# Changing an antibody Fv against YbeY, mutant by mutant

A histidine set between an isoleucine and a proline is the most distinctive residue of this site on YbeY, the rRNA maturation RNase from Candidatus Roizmanbacteria. It sits in a loop, and its ring can both pack against other groups and form hydrogen bonds.

Target sequence: MINIISPSRYKVNRKQIRSFVTDILDLNKIILQEPLNIVFIGRTKMRSITAQYKNEKVALPILSFKYNDPIHPLFGELIICYPQVILLAAERNKTVYQTLKQLLDHGIKNLINN

Starting Fv: VH: QVQLQESGPGLVKPSETLSLTCTVSGFSMKGRIFHWVRQAPGKGLEWLGVINSLGETAYNTPFTSRLTISVDTSKNQFSLKLSSVTAADTAVYYCARLSDGDENHWGQGTLVTVSS VL: EIVLTQSPDFQSVTPKEKVTITCRASQSVLLHLHWYQQKPDQSPKLLIKHADELESGIPSRFSGSGSGTDFTLTINSLEAEDAATYYCQQSKTSRSTFGQGTKLEIK

This is the structural model for those sequences.
Amino acid sequence: MINIISPSRYKVNRKQIRSFVTDILDLNKIILQEPLNIVFIGRTKMRSITAQYKNEKVALPILSFKYNDPIHPLFGELIICYPQVILLAAERNKTVYQTLKQLLDHGIKNLINN
Amino acid sequence: QVQLQESGPGLVKPSETLSLTCTVSGFSMKGRIFHWVRQAPGKGLEWLGVINSLGETAYNTPFTSRLTISVDTSKNQFSLKLSSVTAADTAVYYCARLSDGDENHWGQGTLVTVSS
Amino acid sequence: EIVLTQSPDFQSVTPKEKVTITCRASQSVLLHLHWYQQKPDQSPKLLIKHADELESGIPSRFSGSGSGTDFTLTINSLEAEDAATYYCQQSKTSRSTFGQGTKLEIK
């Protein structure tokens, strides 16, 4: 199923996110055997992950991880830096939710196409 | 109520096959993976292998020649067979659901002693 | 294969002291690092999931930190009931692995 993992300090609408992600998966005819994780983290944790996986010491707004092993405990994972989503929304003159939807759509398509 | 429970003989003779079954209750095995883990007396946890509801497996490398994990979804069970056992295979054997910390359930464990 | 190496293997500790246990992964496991407590004759009990998320019902003196390859379990103000063996476990791959364990005993 879809797991949304977020600290309480982030104001994420779990129902809207779950509904949007479900719609994307359904449109692409994806049936989850293990969960898809959507994980919200801060800049410090994202910077650490980006350094280890991309060799860059920056907090990217999203990283997507696809697991191709049929016995993997996860279908895939989207790691989202919530502070960077807020910054990106301001830069693009969009709401945080509109920006989040764009990142989720891009991230899920990356999981499916890889 | 989610529960995993190991069953099988507690005593196995050297060179024979250790055979255990895990019965899953409280949820469906479909779309889930399940693990076998053992612990020799006074030692640490040792991951043995994993199986999905379609019977696909991965085994810990030292065990690939001796270990078979299988599943019967109609009985909500998965099982372990370890061939050619020695005293080194004496351990408490656990079945477990370890889904990235999300679903975390362990059986109570069953001691299997390998002795003449 | 992802190898988890804990440190120390053993620690004798005085009640009310701060205890720190480390787990180092041979490859990045992102946030897929979990901590378990095991007391004699019991199944392992989940304490911390996803590096720093406290499991329900676990006392707040337990905390976790880290991401990628370096992780820490901290017990702030050790209690006698915390004498146990602690394991880290990764679920980044289908071939889940455990650290070798850290045994805490009361002085």

Binder residues carry H: for the heavy chain or L: for the light chain, while target residues have no prefix, so that histidine is simply H72. Numbering runs sequentially along each chain and follows no antibody scheme. All structures and binding effects here were computed by a prediction model, and none was measured at the bench.

Each mutant was built on the best design so far, called the reference, and compared with it. The first reference was the starting Fv, which could not be placed reliably on the target.

## 1. H:N52I/H:E56I/L:L30M

The mutant H:N52I/H:E56I/L:L30M was predicted to bind worse than the reference. It replaced two polar CDR-H2 residues with isoleucine and a CDR-L1 leucine with the more flexible methionine. Neither design had a dependable pose, and the loss could not be assigned to any one change.

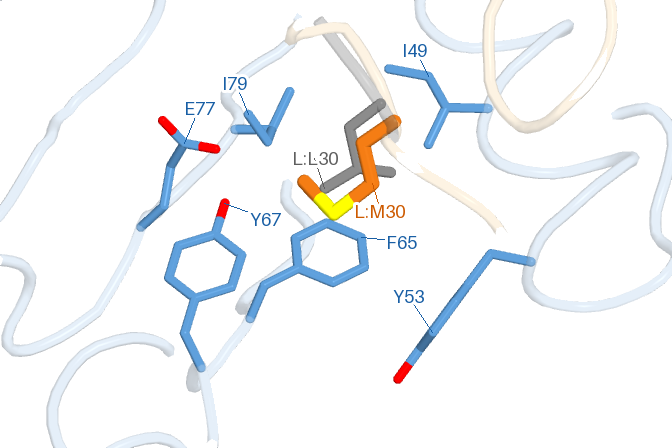
L:L30M with target I49, Y53, F65, Y67, E77 and I79, showing the old side chain in gray, the new one in orange and the target residues in blue. Throughout, dashed lines are the polar contacts of just the one model drawn; the text goes by what most predictions agree on, which may be fewer bonds.

## 2. L:S94L

With L:S94L in CDR-L3, the Fv was predicted to bind more weakly. Leucine added bulk and removed a hydroxyl that could form hydrogen bonds. Either might have mattered, but there were no trustworthy contacts to check.

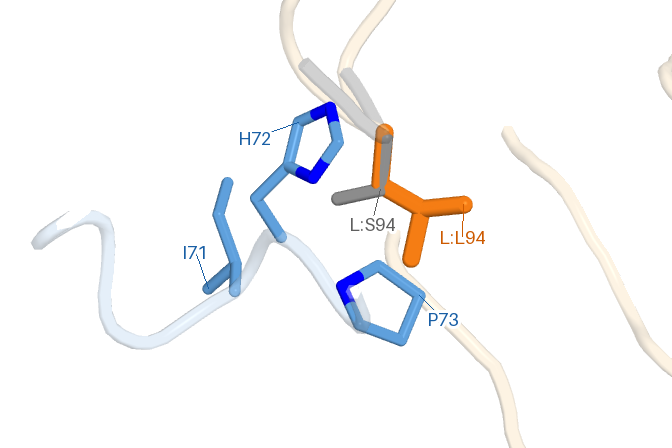
L:S94L with target I71, H72 and P73, the old binder overlaid on the new pose.

## 3. L:K92T

L:K92T, also in CDR-L3, was predicted to impair binding. Threonine is short and branched, with neither the reach nor the positive charge of lysine. The placement stayed uncertain, and this mutant alone could not separate those properties.

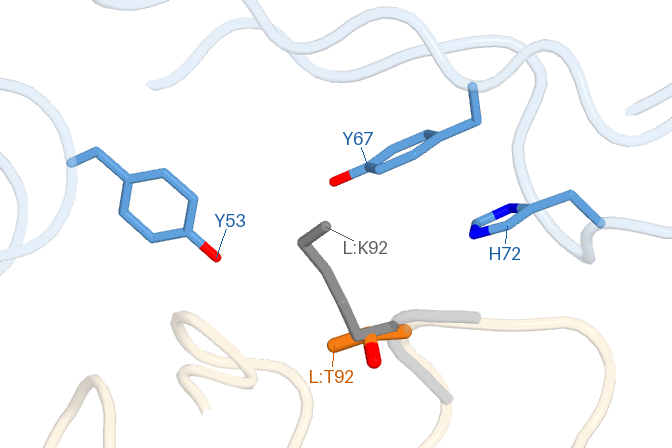
L:K92T with target Y53, Y67 and H72.

## 4. H:V50L/L:H32K/L:K92L

Combining H:V50L/L:H32K/L:K92L gave an Fv that was predicted to bind worse. A hydrophobic CDR-H2 residue grew, a CDR-L1 ring became a flexible cation, and CDR-L3 lost a charge. No reliable interface was available to show which of these mattered.

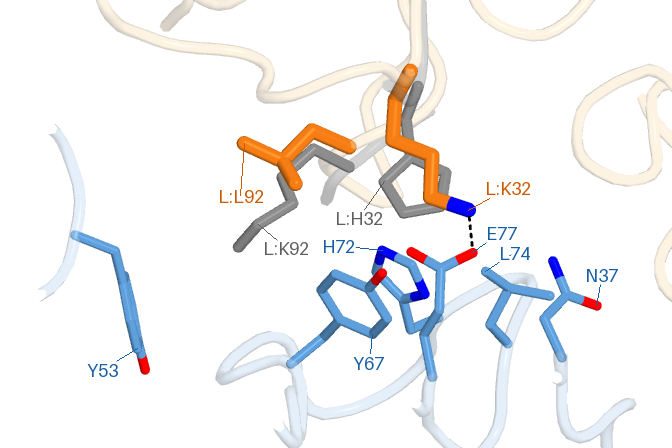
L:H32K and L:K92L with target N37, Y53, Y67, H72, L74 and E77.

## 5. L:D52N

The L:D52N mutant was predicted to bind more weakly. Asparagine kept roughly the shape of this CDR-L2 aspartate while removing its charge. That suggested the negative charge was useful, although no target partner could be identified in either design.

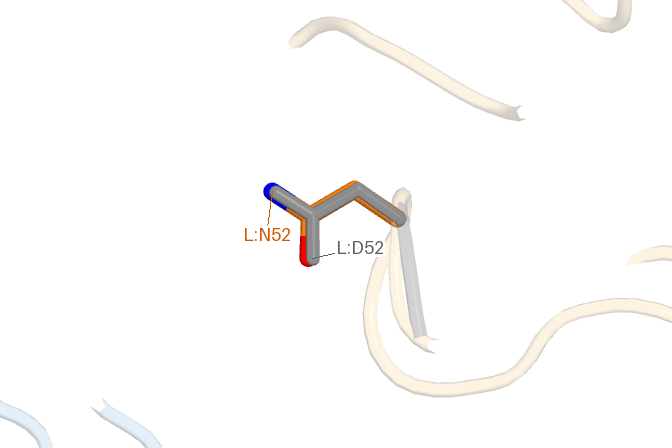
L:D52N, with the old binder overlaid on the new pose and no target residue near enough to draw.

## 6. H:G31L

In CDR-H1, H:G31L was predicted to impair binding. Glycine permits backbone angles that other residues adopt poorly, so leucine may have restricted or crowded the loop. Without a settled pose, this remained a guess from general chemistry.

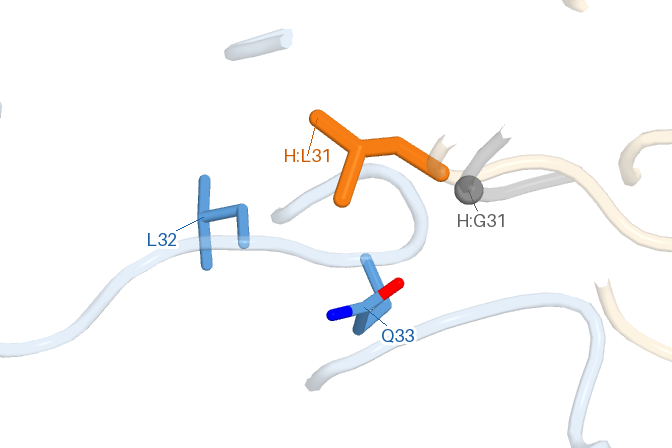
H:G31L with target L32 and Q33.

## 7. L:K92L

On its own, L:K92L was predicted to leave binding about the same, and it was not kept. Contacts remained unresolved, but leucine was tolerated where threonine had not been, so length or shape probably mattered more than charge. The result also cast suspicion on the other changes in mutant 4, without isolating either.

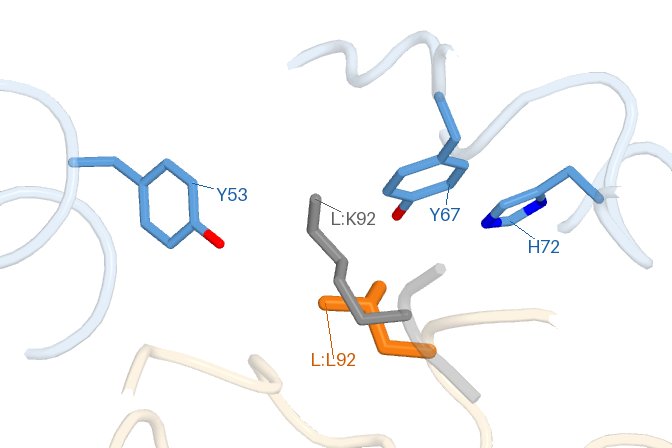
L:K92L with target Y53, Y67 and H72.

## 8. H:T57I

The Fv carrying H:T57I was predicted to bind about as well as the reference, which stayed in place. Both side chains branch close to the backbone, so the change mainly made this CDR-H2 position greasier. It did not resolve how the Fv sat on the target.

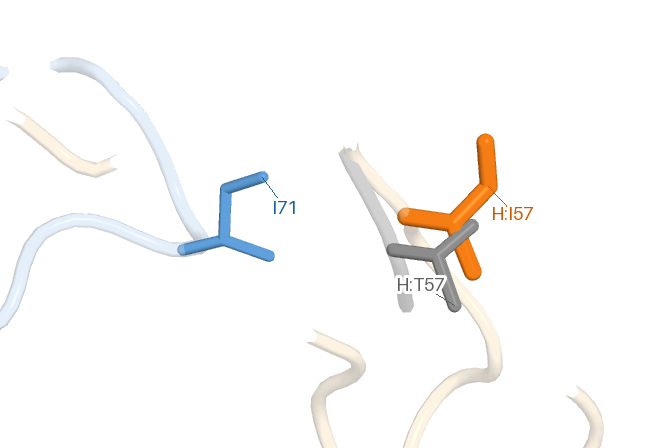
H:T57I with target I71.

## 9. L:S91T

L:S91T made no appreciable difference to predicted binding and was not carried forward. The original CDR-L3 serine had no reliable contacts, while the threonine just grazed target H72 and P73. Such marginal contact apparently added too little to matter.

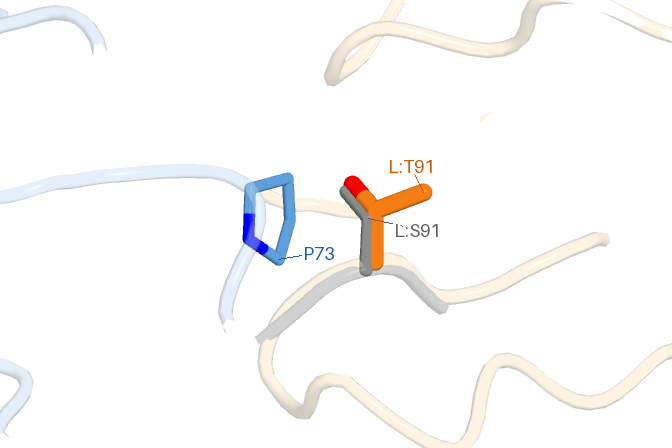
L:S91T with target P73.

## 10. H:I33V/H:A58G/L:S94N

Together, H:I33V/H:A58G/L:S94N were predicted to impair binding. The heavy chain changes trimmed a carbon each from CDR-H1 and CDR-H2, while the light chain gained a larger polar group. L:S94 had again been replaced in a losing mutant, but the accompanying changes and uncertain pose left the cause open.

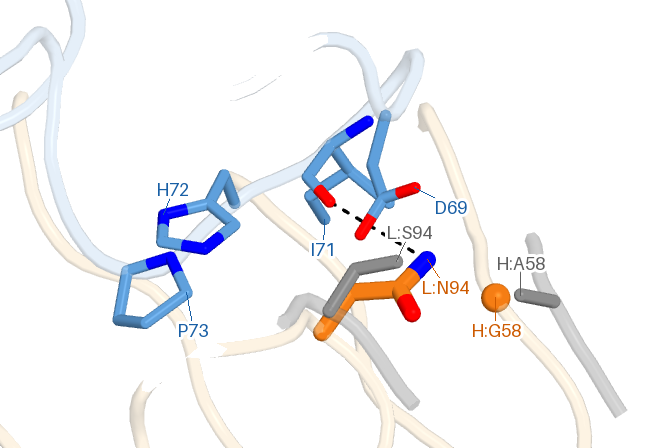
L:S94N and H:A58G with target D69, I71, H72 and P73.

## 11. H:R32Y/H:L98G/H:S99E

The H:R32Y/H:L98G/H:S99E mutant was predicted to bind worse. CDR-H1 lost a positive charge, and CDR-H3 gained a negative one along with a flexible glycine. Charge or loop shape could have been responsible, but there were no dependable contacts to explain the result.

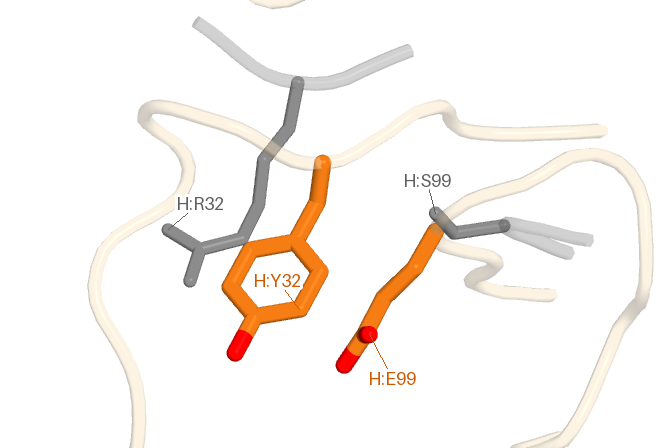
H:S99E and H:R32Y, with the old binder overlaid on the new pose and no target residue within drawing range.

## 12. H:G31K

With H:G31K, the Fv was predicted to bind more weakly, and its placement remained unclear. A charged side chain had now fared like the hydrophobic one in mutant 6. The simplest inference was that this CDR-H1 position benefited from the small size or backbone freedom of glycine.

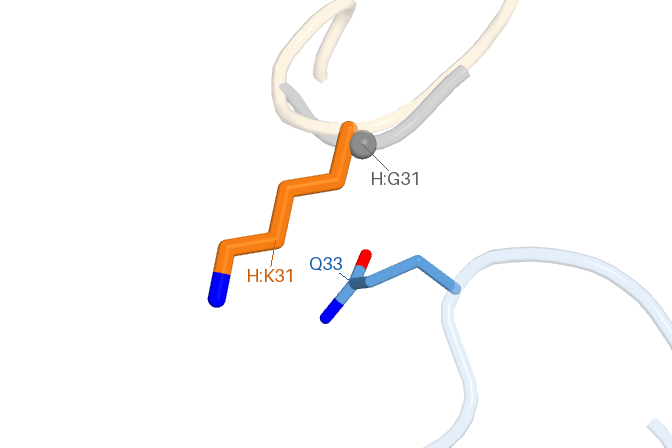
H:G31K with target Q33, the old binder overlaid on the new pose.

## 13. H:I33Y

H:I33Y was predicted to improve binding by a large margin, and this mutant became the reference. With isoleucine at this CDR-H1 position, the Fv had lacked a reliable pose. The tyrosine packed against target I71, H72 and P73.

Because the change came alone, the gain belonged to it. A tyrosine ring reaches farther than isoleucine and offers a broad, flat face that suits proline and histidine rings. It plausibly anchored the Fv on this target loop.

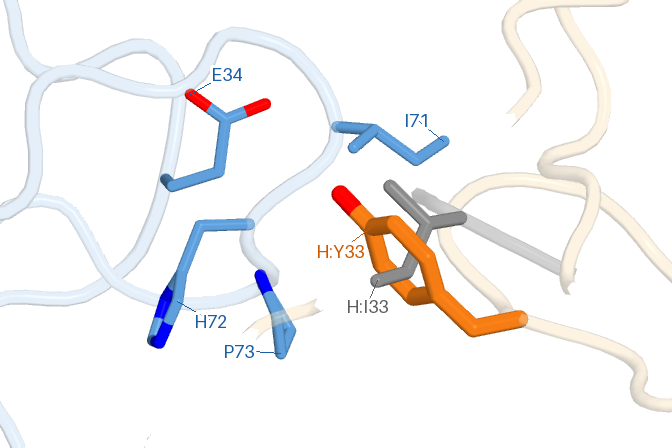
H:I33Y with target E34, I71, H72 and P73.

## 14. H:L54K/H:G101V/L:T93S

Adding H:L54K/H:G101V/L:T93S gave a mutant that was predicted to bind more tightly, so all three changes joined the reference. In CDR-H3, H:G101 had made no consistent target contact, whereas valine packed against N3 on a target strand. In CDR-H2, H:L54 had also lacked a steady partner, and lysine brushed target Q33 and E34, a polar, acidic patch that may suit it better.

In CDR-L3, L:S93 skimmed target H72 just as the threonine had. The unchanged H:A58 also gained packing against target I71. The added packing offered a reasonable explanation, but no single change could take the credit.

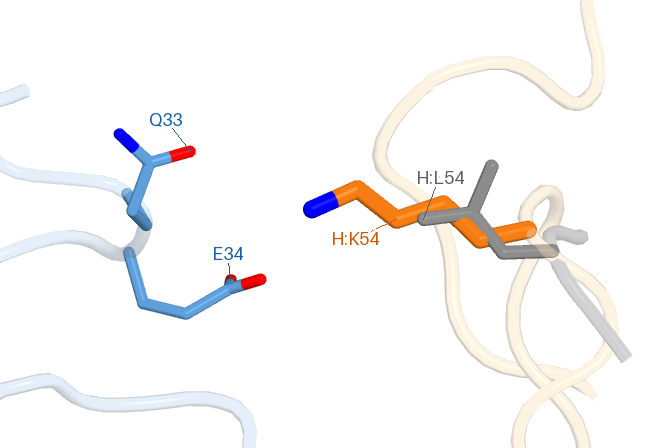
H:L54K with target Q33 and E34.

## 15. L:E53I

The L:E53I mutant was predicted to bind better and became the reference. At this CDR-L2 position, glutamate and isoleucine both made only glancing contact with target I5. The differences lay elsewhere: L:H50 gained packing against target I5 and V39, while L:L31 lost its packing against target K45.

The benefit therefore looked indirect. Removing a carboxylate next to hydrophobic strand residues may have let CDR-L2 settle against them.

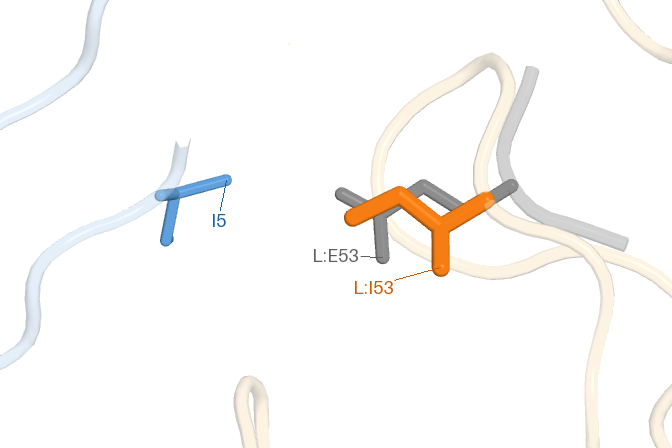
L:E53I with target I5.

## The overall best design

Mutant 15 was the best of the series and was predicted to bind far more tightly than the start, with a confidently modelled interface. It carried H:I33Y/H:L54K/H:G101V/L:T93S/L:E53I.

Final Fv: VH: QVQLQESGPGLVKPSETLSLTCTVSGFSMKGRYFHWVRQAPGKGLEWLGVINSKGETAYNTPFTSRLTISVDTSKNQFSLKLSSVTAADTAVYYCARLSDVDENHWGQGTLVTVSS VL: EIVLTQSPDFQSVTPKEKVTITCRASQSVLLHLHWYQQKPDQSPKLLIKHADILESGIPSRFSGSGSGTDFTLTINSLEAEDAATYYCQQSKSSRSTFGQGTKLEIK

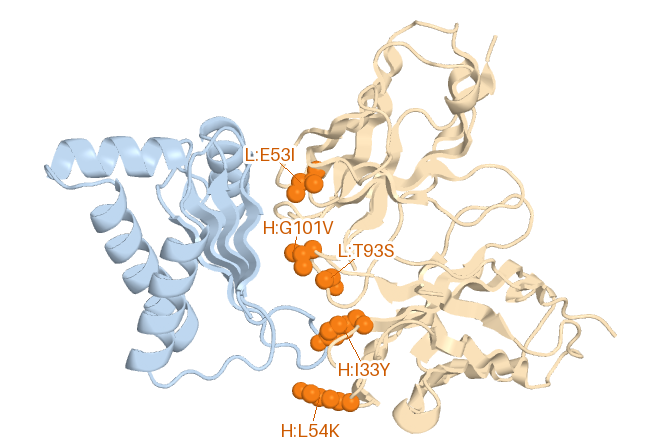
The whole final complex, with the target in pale blue, the binder in pale orange and the side chains that differ from the start as orange spheres.

## What this target wants from a binder

Above all, the predictions favored tyrosine at H:33. In the final model it lay against target I71, H72 and P73 and formed a hydrogen bond with E34. Other binder residues surrounded the same loop. H:N52 and H:A58 packed against I71, while L:S94 rested on H72 and hydrogen bonded to D69. L:K92 lay against Y67 and made a backbone hydrogen bond to H72. Those contacts would fit a small polar residue at L:94 and a long side chain, not necessarily charged, at L:92.

On the target's strands and helical surface, the model favored matching the local chemistry. Hydrophobic L:L30 sat against Y53, F65 and I79, with L:S28 also on Y53. L:H50 covered I5 and V39, apparently helped by a nonpolar residue at L:53, and H:V101 reached N3. On the polar side, L:H32 hydrogen bonded to E77, and acidic L:D52 formed a salt bridge with K45. The framework contributed too, with L:G66, L:S67 and L:T69 making hydrogen bonds along the helical stretch containing K45, S48 and Q52.

The predictions disfavored leucine or lysine in place of H:G31, asparagine in place of L:D52, threonine at L:92 and leucine at L:94. Replacements of H:N52, L:L30 and L:H32 appeared only in losing combinations, so the case against them was weaker. All of these were tried before the Fv had a reliable pose, which makes the final contacts a plausible guide to those losses and no proof of their cause.